Substitutions in a minibinder against a Saprospiraceae biotin/lipoyl-binding protein

The binder covered a surface in the N-terminal part of the target, a biotin/lipoyl-binding protein from a Saprospiraceae bacterium. Strands and loops there presented a patch of phenylalanine and valine side chains, with a histidine and glutamates at its edges. All structures and all effects on binding described here came from a structure prediction model, and none from laboratory testing.

Target sequence: MYQAIVNGSDRFEISPELLDEMEVVYDEAGRPKAVIFGFHKFQIDVVGTPGSRQTVIYVEGVPFTIDLQNEVDQQVESLGYNERRNNEHKIILAPMPGHVIRVDAVAGQEVERGMKLITLEAMKMENTVQAPEGGKIKAIFVTEGQTVSKGDQLLEIE

Starting binder sequence, 86 residues: SRRRKMTAEELLEKIKRAYRLALEAAKNNNLAALVRYFIHAALYMNEIKVKMKKEGRKEFSPIEQEAMRIDMKVEKVYYEFKRRNQ

Folding the sequences together gives this model.
Amino acid sequence: MYQAIVNGSDRFEISPELLDEMEVVYDEAGRPKAVIFGFHKFQIDVVGTPGSRQTVIYVEGVPFTIDLQNEVDQQVESLGYNERRNNEHKIILAPMPGHVIRVDAVAGQEVERGMKLITLEAMKMENTVQAPEGGKIKAIFVTEGQTVSKGDQLLEIE
Amino acid sequence: SRRRKMTAEELLEKIKRAYRLALEAAKNNNLAALVRYFIHAALYMNEIKVKMKKEGRKEFSPIEQEAMRIDMKVEKVYYEFKRRNQ
């Protein structure tokens, strides 16, 4: 169950029952263009902001800024354990907010568990992000000087 | 957290409030507020629909029918606002 924060202030719980009562109308490109809900049809446009977890949804031409709260997802994942971690050690995520001082890995590099991949500065300290297991660097998603948030994708190991 | 379910009378009062606020928003030329109250009315009507299904009923009660009529008035306020501001 998600919580949505609308325009930075209004909090709503999104229940499965609510979702079951919605009918989304899509355009030819597969994007949402309307929602049928509560005996009414609302024209919508969903706009993501690159590099942001915020989504802007226009409803009848009026913008609403939506932040989806991950705490509900974290509670569900904590109770059921994150099964993706067992099967997909391919994406290395930022463990904390900070900025990238150095990208120690290069695409195509073979790495072993414990090898330094990325160096972050957080709270005036250097924090190294190390390989959790052996593999080959498939892609690097960040550059030196880039600011990252906890959970941002840093690189992929295959 | 779980939310306590509202009665039909509570839902009607919520929709009545949304209608009064929609009228005020339209008077004040405030499209953003008007759309917000239109959406709120739709949310409360959805709860009425879910309540009817859960109780196994095929008809809305007289209180729920009144709520539906007021919700349609909210929609009318929105469309009259759009026409006036063309």

The binder's second helix made most of the starting interface. Its Leu31, Val35, Phe38, Ile39, Ala42 and Leu43 lay across a patch that included target Phe37, Phe42, Val59, Val62 and Phe64, while its Lys49 and Lys53 formed salt bridges with target Glu21. From the third helix, Asp71 and Glu75 hydrogen bonded to target His40, and Tyr78 to target Glu60. Every substitution was made in the binder, and each trial was built on and compared with the template, meaning the best design up to that point.

Trial 1. Ser1 to His, Leu31 to Phe, Ile39 to Thr and Glu75 to Ser together ranked lower than the starting design, which remained the template. The variant could not be placed reliably on the target, so only the old contacts offered clues. Ile39 had rested against target Phe42, Val59 and Phe64, where threonine would bring a hydroxyl into nonpolar surroundings. Serine was probably too short to keep the hydrogen bond from Glu75 to target His40, and phenylalanine added bulk beside target Val62. Any of these could have contributed.

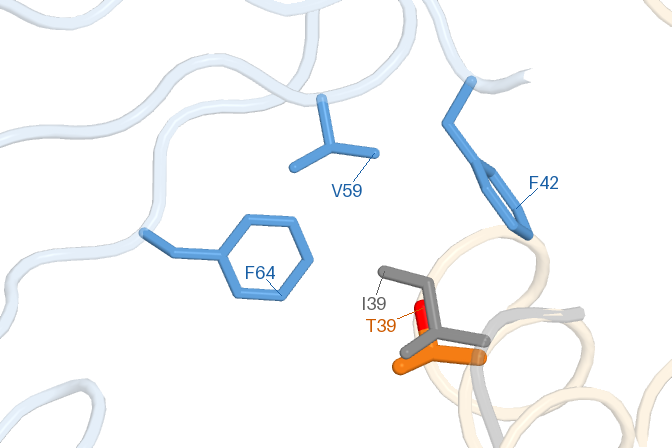
Ile39 to Thr, laid onto the earlier design's pose near target Phe42, Val59 and Phe64, with the old side chain in gray, the new one in orange and target residues in blue. In every panel, a dashed line is a polar contact in that particular model; the text goes by what most predictions agree on, which may be fewer bonds.

Trial 2. With Met68 to Lys, predicted affinity increased greatly, and the variant became the template. Met68, in the third helix, had made no consistent contact with the target, whereas the lysine lay against target Phe39 in a loop. Lysine can rest its hydrocarbon stem on an aromatic ring while its charged tip stays in water, which may have suited this site. That contact alone was a modest explanation for so large a gain.

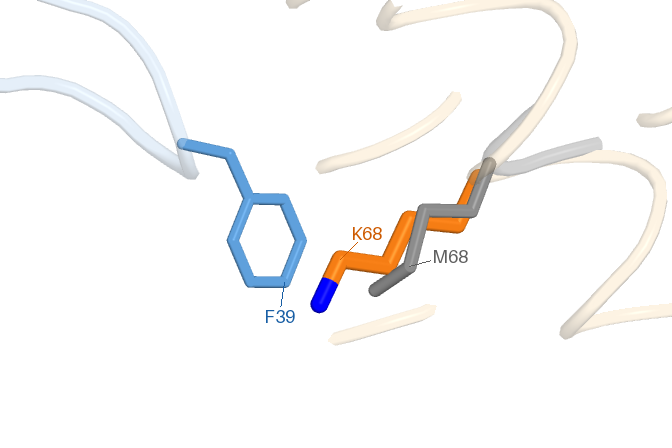
Met68 to Lys, shown with target Phe39.

Trial 3. Asp71 to Trp, Glu75 to Arg, Tyr78 to Phe and Tyr79 to Glu, all in the third helix, were predicted to be severely damaging and were dropped. No dependable pose emerged. The set removed the carboxylates that had hydrogen bonded to target His40 and the hydroxyl available to target Glu60. It also introduced a bulky tryptophan and put a negative charge at position 79, which had only grazed target Lys41 and Glu60. The combined disturbance may have been too much, but no single substitution could be blamed.

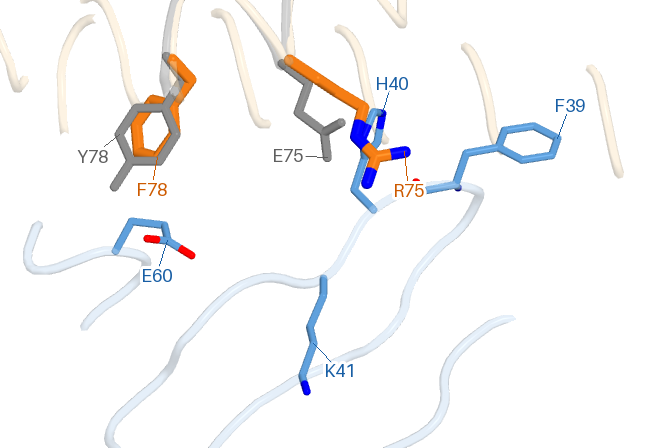
Glu75 to Arg and Tyr78 to Phe, laid onto the earlier design's pose, with target Phe39, His40, Lys41 and Glu60.

Trial 4. Glu47 to Tyr was expected to hurt binding, and the template stayed as it was. The glutamate, in the second helix, had had no regular partner, and the tyrosine reached Leu18 in a target helix. However, the neighboring binder residue Asn46 lost its contact with target Glu21. The ring may have fitted only at the expense of the packing next to it.

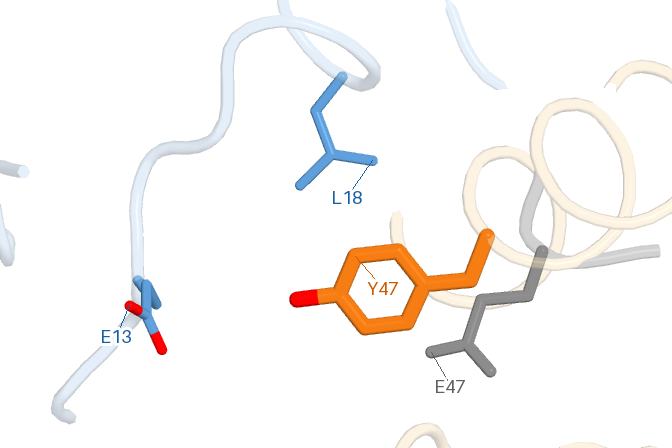
Glu47 to Tyr, shown with target Glu13 and Leu18.

Trial 5. Leu31 to Tyr with Ala42 to Ser ranked far lower and was discarded. The model found no convincing placement for this variant. Leu31 had touched target Val62, and Ala42 had sat against target Phe37 and Phe42. A serine hydroxyl between those rings might have lacked a hydrogen bonding partner, although this trial could not separate that cost from the effect of the tyrosine.

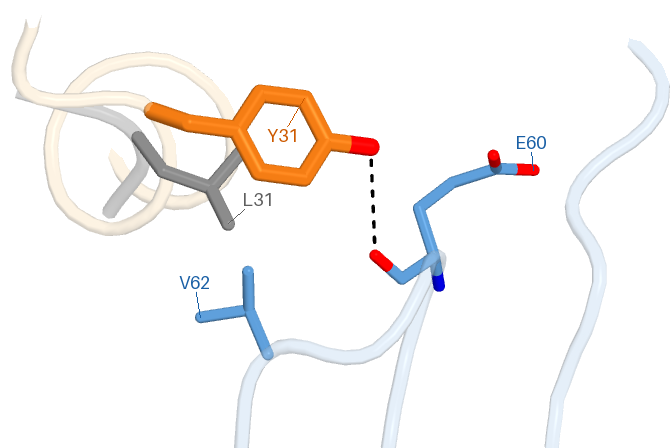
Leu31 to Tyr, shown with target Glu60 and Val62.

Trial 6. Asn46 to Thr with Glu47 to Tyr was predicted to be advantageous, and both were carried forward. The binder shifted on the target. Asn46 had contacted target Glu21 and Phe37, whereas Thr46 met target Leu18 and Glu21 and hydrogen bonded to the backbone of target Gly38. Tyr47 lay against target Leu18 and now also hydrogen bonded to the backbone of target Glu13. Elsewhere, binder Leu43 gained contacts with target Phe12 and Leu18, and Val50 with target Glu17. Since the tyrosine alone had ranked lower on the same template, the threonine made the difference, perhaps by letting the helix settle where the ring fitted. Threonine was not tried alone.

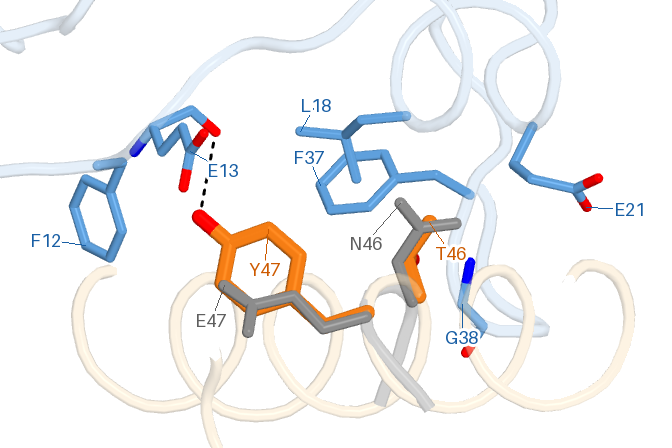
Asn46 to Thr and Glu47 to Tyr, with the old binder laid onto the new pose, near target Phe12, Glu13, Leu18, Glu21, Phe37 and Gly38.

Trial 7. Arg2 to His, Arg3 to Gln, Ile39 to Val and Asp71 to Leu together ranked higher, giving a new template. The pose moved again, and the binder's N-terminal loop, previously in only glancing contact, lay along a target strand. His2 touched target Glu13, while Gln3 rested on target Phe12 and hydrogen bonded to the backbone of target Arg11 and Glu13. The unchanged Arg4 gained a salt bridge and a backbone hydrogen bond with target Glu13, and Tyr47 reached target Phe12. The smaller Val39 kept target Phe42 and Phe64 but lost Val59. Leu71 exchanged the hydrogen bond to target His40 for contact with target Gly38. The new strand contacts may have helped, but the gain could be assigned only to the whole set.

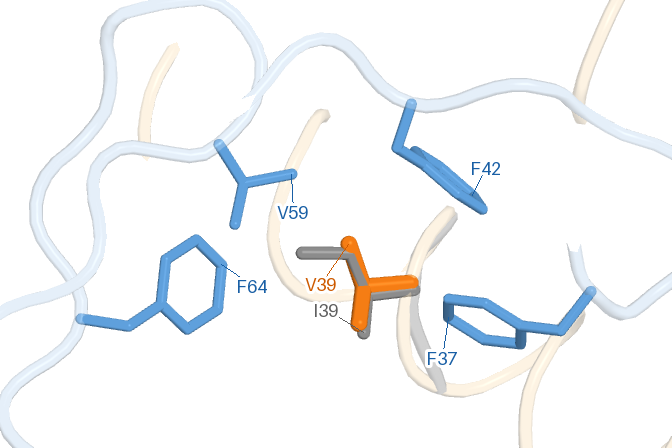
Ile39 to Val, shown with target Phe37, Phe42, Val59 and Phe64.

Trial 8. Arg17 to Glu left predicted affinity about the same and was not adopted. Neither side chain at this position in the first helix made lasting contact with the target, which probably explained why reversing the charge mattered so little.

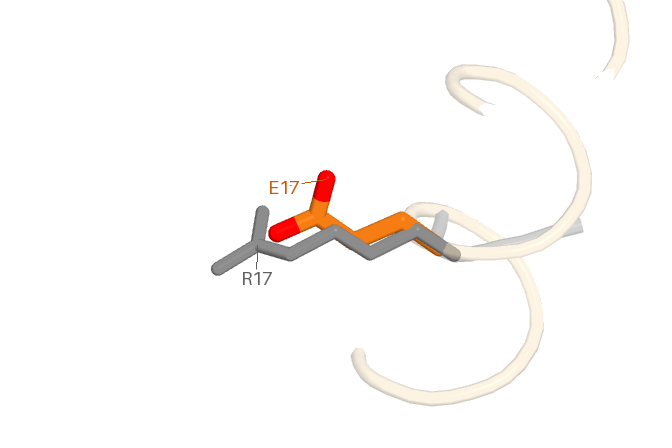
Arg17 to Glu, with no target residue close enough to be drawn.

Trial 9. Leu31 to Tyr, this time alone, was predicted to be tolerated, and the template was retained. The tyrosine preserved the contact with target Val62 and added a hydrogen bond to the backbone of target Glu60. Binder Lys49 and Val50 gained packing against target Glu21, but Gln3 lost its side-chain contacts with the target strand, so gains and losses may have balanced. The result cast suspicion on Ser42 in trial 5, though the template had changed since then.

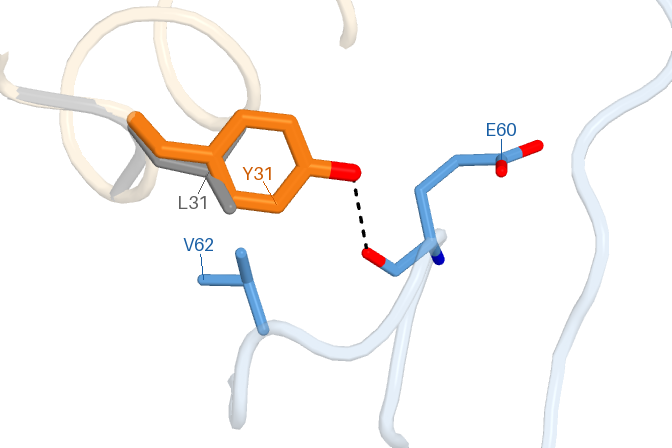
Leu31 to Tyr, shown with target Glu60 and Val62.

Trial 10. Ala32 to Pro ranked level with the template and was set aside. Both residues only brushed target Val62. Small contact changes appeared elsewhere, with binder Met72 reaching target Phe39 and Val39 leaving target Phe64, among others. Proline usually disrupts helices, but the position lay near the start of the second helix, where its ring is more easily accommodated.

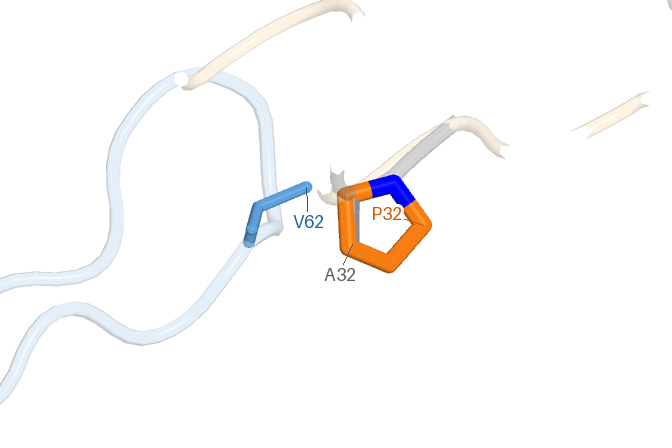
Ala32 to Pro, shown with target Val62.

Trial 11. Lys54 to Arg with Glu75 to Arg was expected neither to help nor to hurt, so neither was kept. Arg54 turned a packing contact with target Glu17 into a salt bridge. Arg75 gave up the hydrogen bond to target His40, but lay against that residue and bonded to the backbone of target Phe39. Polar contacts at the rim compete with water, which may have limited their value. A carboxylate at position 75 appeared dispensable in this template, so the arginine there was not necessarily at fault in trial 3.

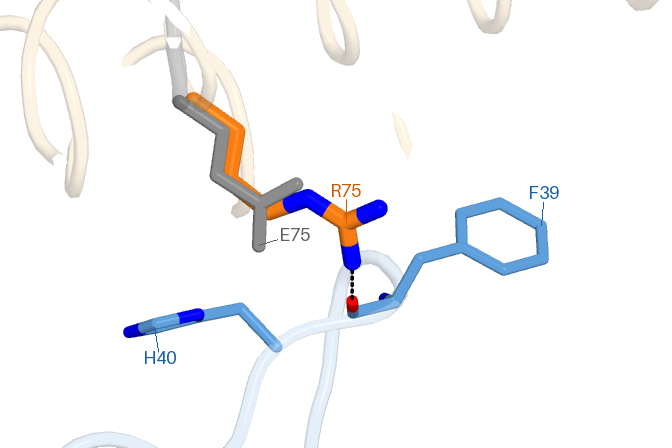
Glu75 to Arg, shown with target Phe39 and His40.

Trial 12. Combining Leu31 to Tyr with Lys54 to Arg produced no clear change in rank, and the template stood. Tyr31 again touched target Val62 and bonded to the backbone of target Glu60, and Arg54 again paired with target Glu17. As in trial 9, binder Gln3 lost its side-chain contacts. Additional polar bonds at the edges still brought no net predicted benefit.

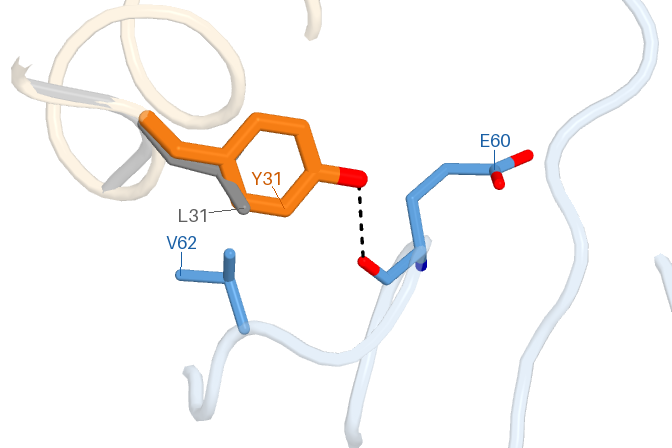
Leu31 to Tyr, shown with target Glu60 and Val62.

Trial 13. Predicted affinity decreased with Tyr47 to Leu and Lys68 to Tyr, and both were rejected. Leu47 kept the contact with target Leu18 but lost target Phe12 and, having no hydroxyl, the bond to the backbone of target Glu13. Tyr68 still lay against target Phe39, though without lysine's charge or flexibility. Either substitution could have been responsible. Binder Gln3 lost contacts too, but the same loss had accompanied unchanged ranks in trials 9 and 12.

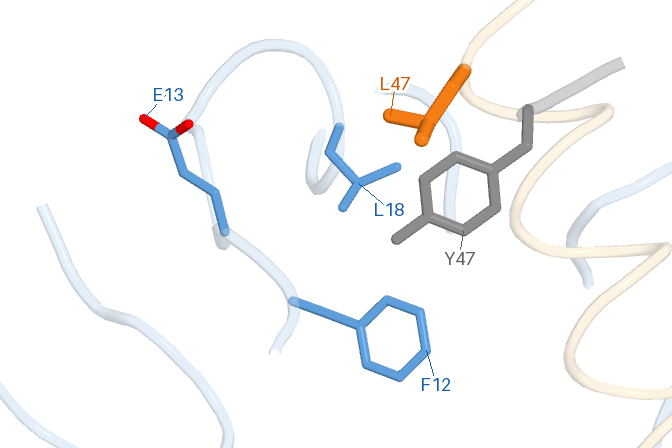
Tyr47 to Leu, shown with target Phe12, Glu13 and Leu18.

Trial 14. Lys49 to Met with Leu71 to Met ranked below the template and was not carried forward. Met49 still touched target Phe39 but could not form the salt bridge with target Glu21. Met71 made only marginal contact with target Gly38, and binder Gln3 again lost its side-chain contacts. The missing charge pair was a plausible cause, although looser packing at position 71 could also have mattered.

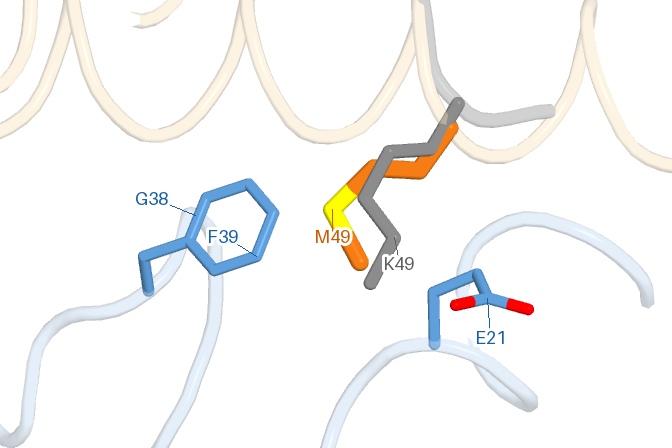
Lys49 to Met, shown with target Glu21, Gly38 and Phe39.

Trial 15. Gln3 to Ser, Arg4 to Asn, Leu43 to Asp and Lys49 to Ala were expected to hurt binding badly, and the template was unchanged. The variant's position on the target was uncertain. Leu43 had sat against target Phe12 and Phe37, where a carboxylate would be costly to bury. The set also removed the side chains that formed salt bridges from position 4 to target Glu13 and from position 49 to target Glu21, and it shortened residue 3. Asp43 was the strongest suspect on chemical grounds, but it was not tested separately.

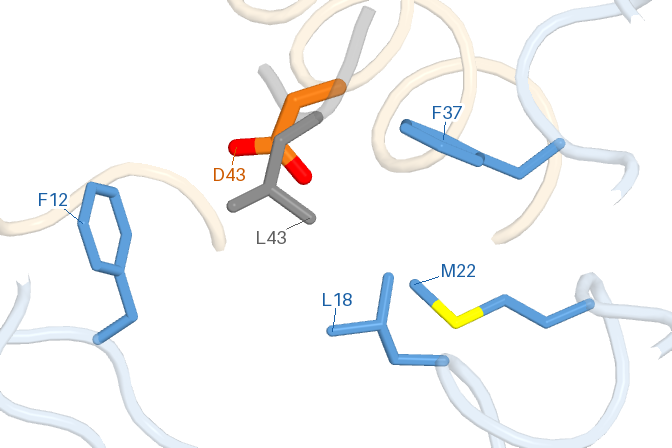
Leu43 to Asp, shown with target Phe12, Leu18, Met22 and Phe37.

Trial 16. Arg4 to Glu was predicted to be tolerated and did not displace the template. The salt bridge with target Glu13 and the packing against target Met1 and Glu13 disappeared. The backbone hydrogen bond to target Glu13 persisted, and the glutamate found a hydrogen bond to target Ser15. This position therefore seemed not to need a positive charge, perhaps because its backbone did much of the work.

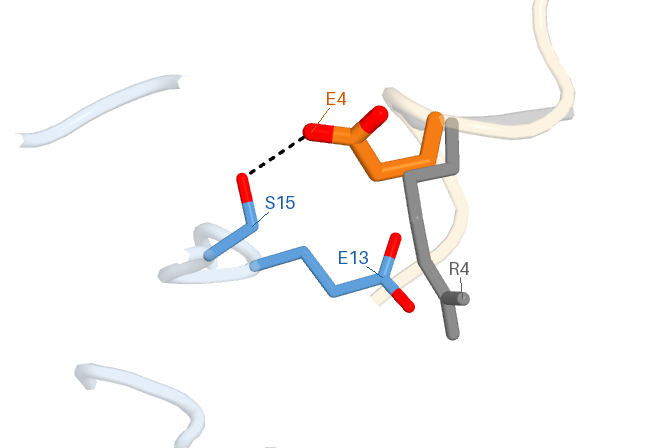
Arg4 to Glu, with the old binder laid onto the new pose, near target Glu13 and Ser15.

The best design overall came from trial 7 and carried Arg2 to His, Arg3 to Gln, Ile39 to Val, Asn46 to Thr, Glu47 to Tyr, Met68 to Lys and Asp71 to Leu. It ranked far higher than the starting design, and its interface was predicted with confidence.

Final binder sequence: SHQRKMTAEELLEKIKRAYRLALEAAKNNNLAALVRYFVHAALYMTYIKVKMKKEGRKEFSPIEQEAKRILMKVEKVYYEFKRRNQ

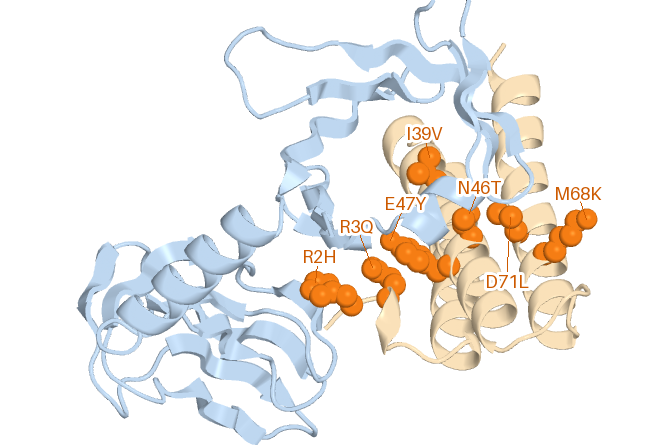
The whole final complex, with the target in pale blue, the binder in pale orange and the side chains that differ from the start as orange spheres.

The predictions favored a binder whose second helix presented nonpolar side chains to the target's aromatic patch. Binder Val35, Phe38, Val39, Ala42 and Leu43 carried this core, covering target Phe12, Phe37, Phe42, Val59, Val62 and Phe64. Beside it, the predictions favored Thr46 and Tyr47 as a pair against target Leu18, with the tyrosine also reaching target Phe12 and the backbone of target Glu13. Lysine at binder position 68, against target Phe39, gave the clearest gain from a single substitution. The best design also held Lys49 and Lys53 opposite target Glu21, Leu71 against target Gly38, and an N-terminal loop bonded to the target strand.

The main things the predictions argued against were polar or charged residues at binder positions 39, 42 and 43, loss of the positive charge at 49, and wholesale changes to the third helix, although all of that evidence came from combined substitutions. Tyrosine at 47 was also disfavored while asparagine remained at 46. Binder positions 4, 17, 31, 32, 54 and 75 accepted alternatives in the best design, but extra hydrogen bonds and salt bridges among them did not raise predicted affinity.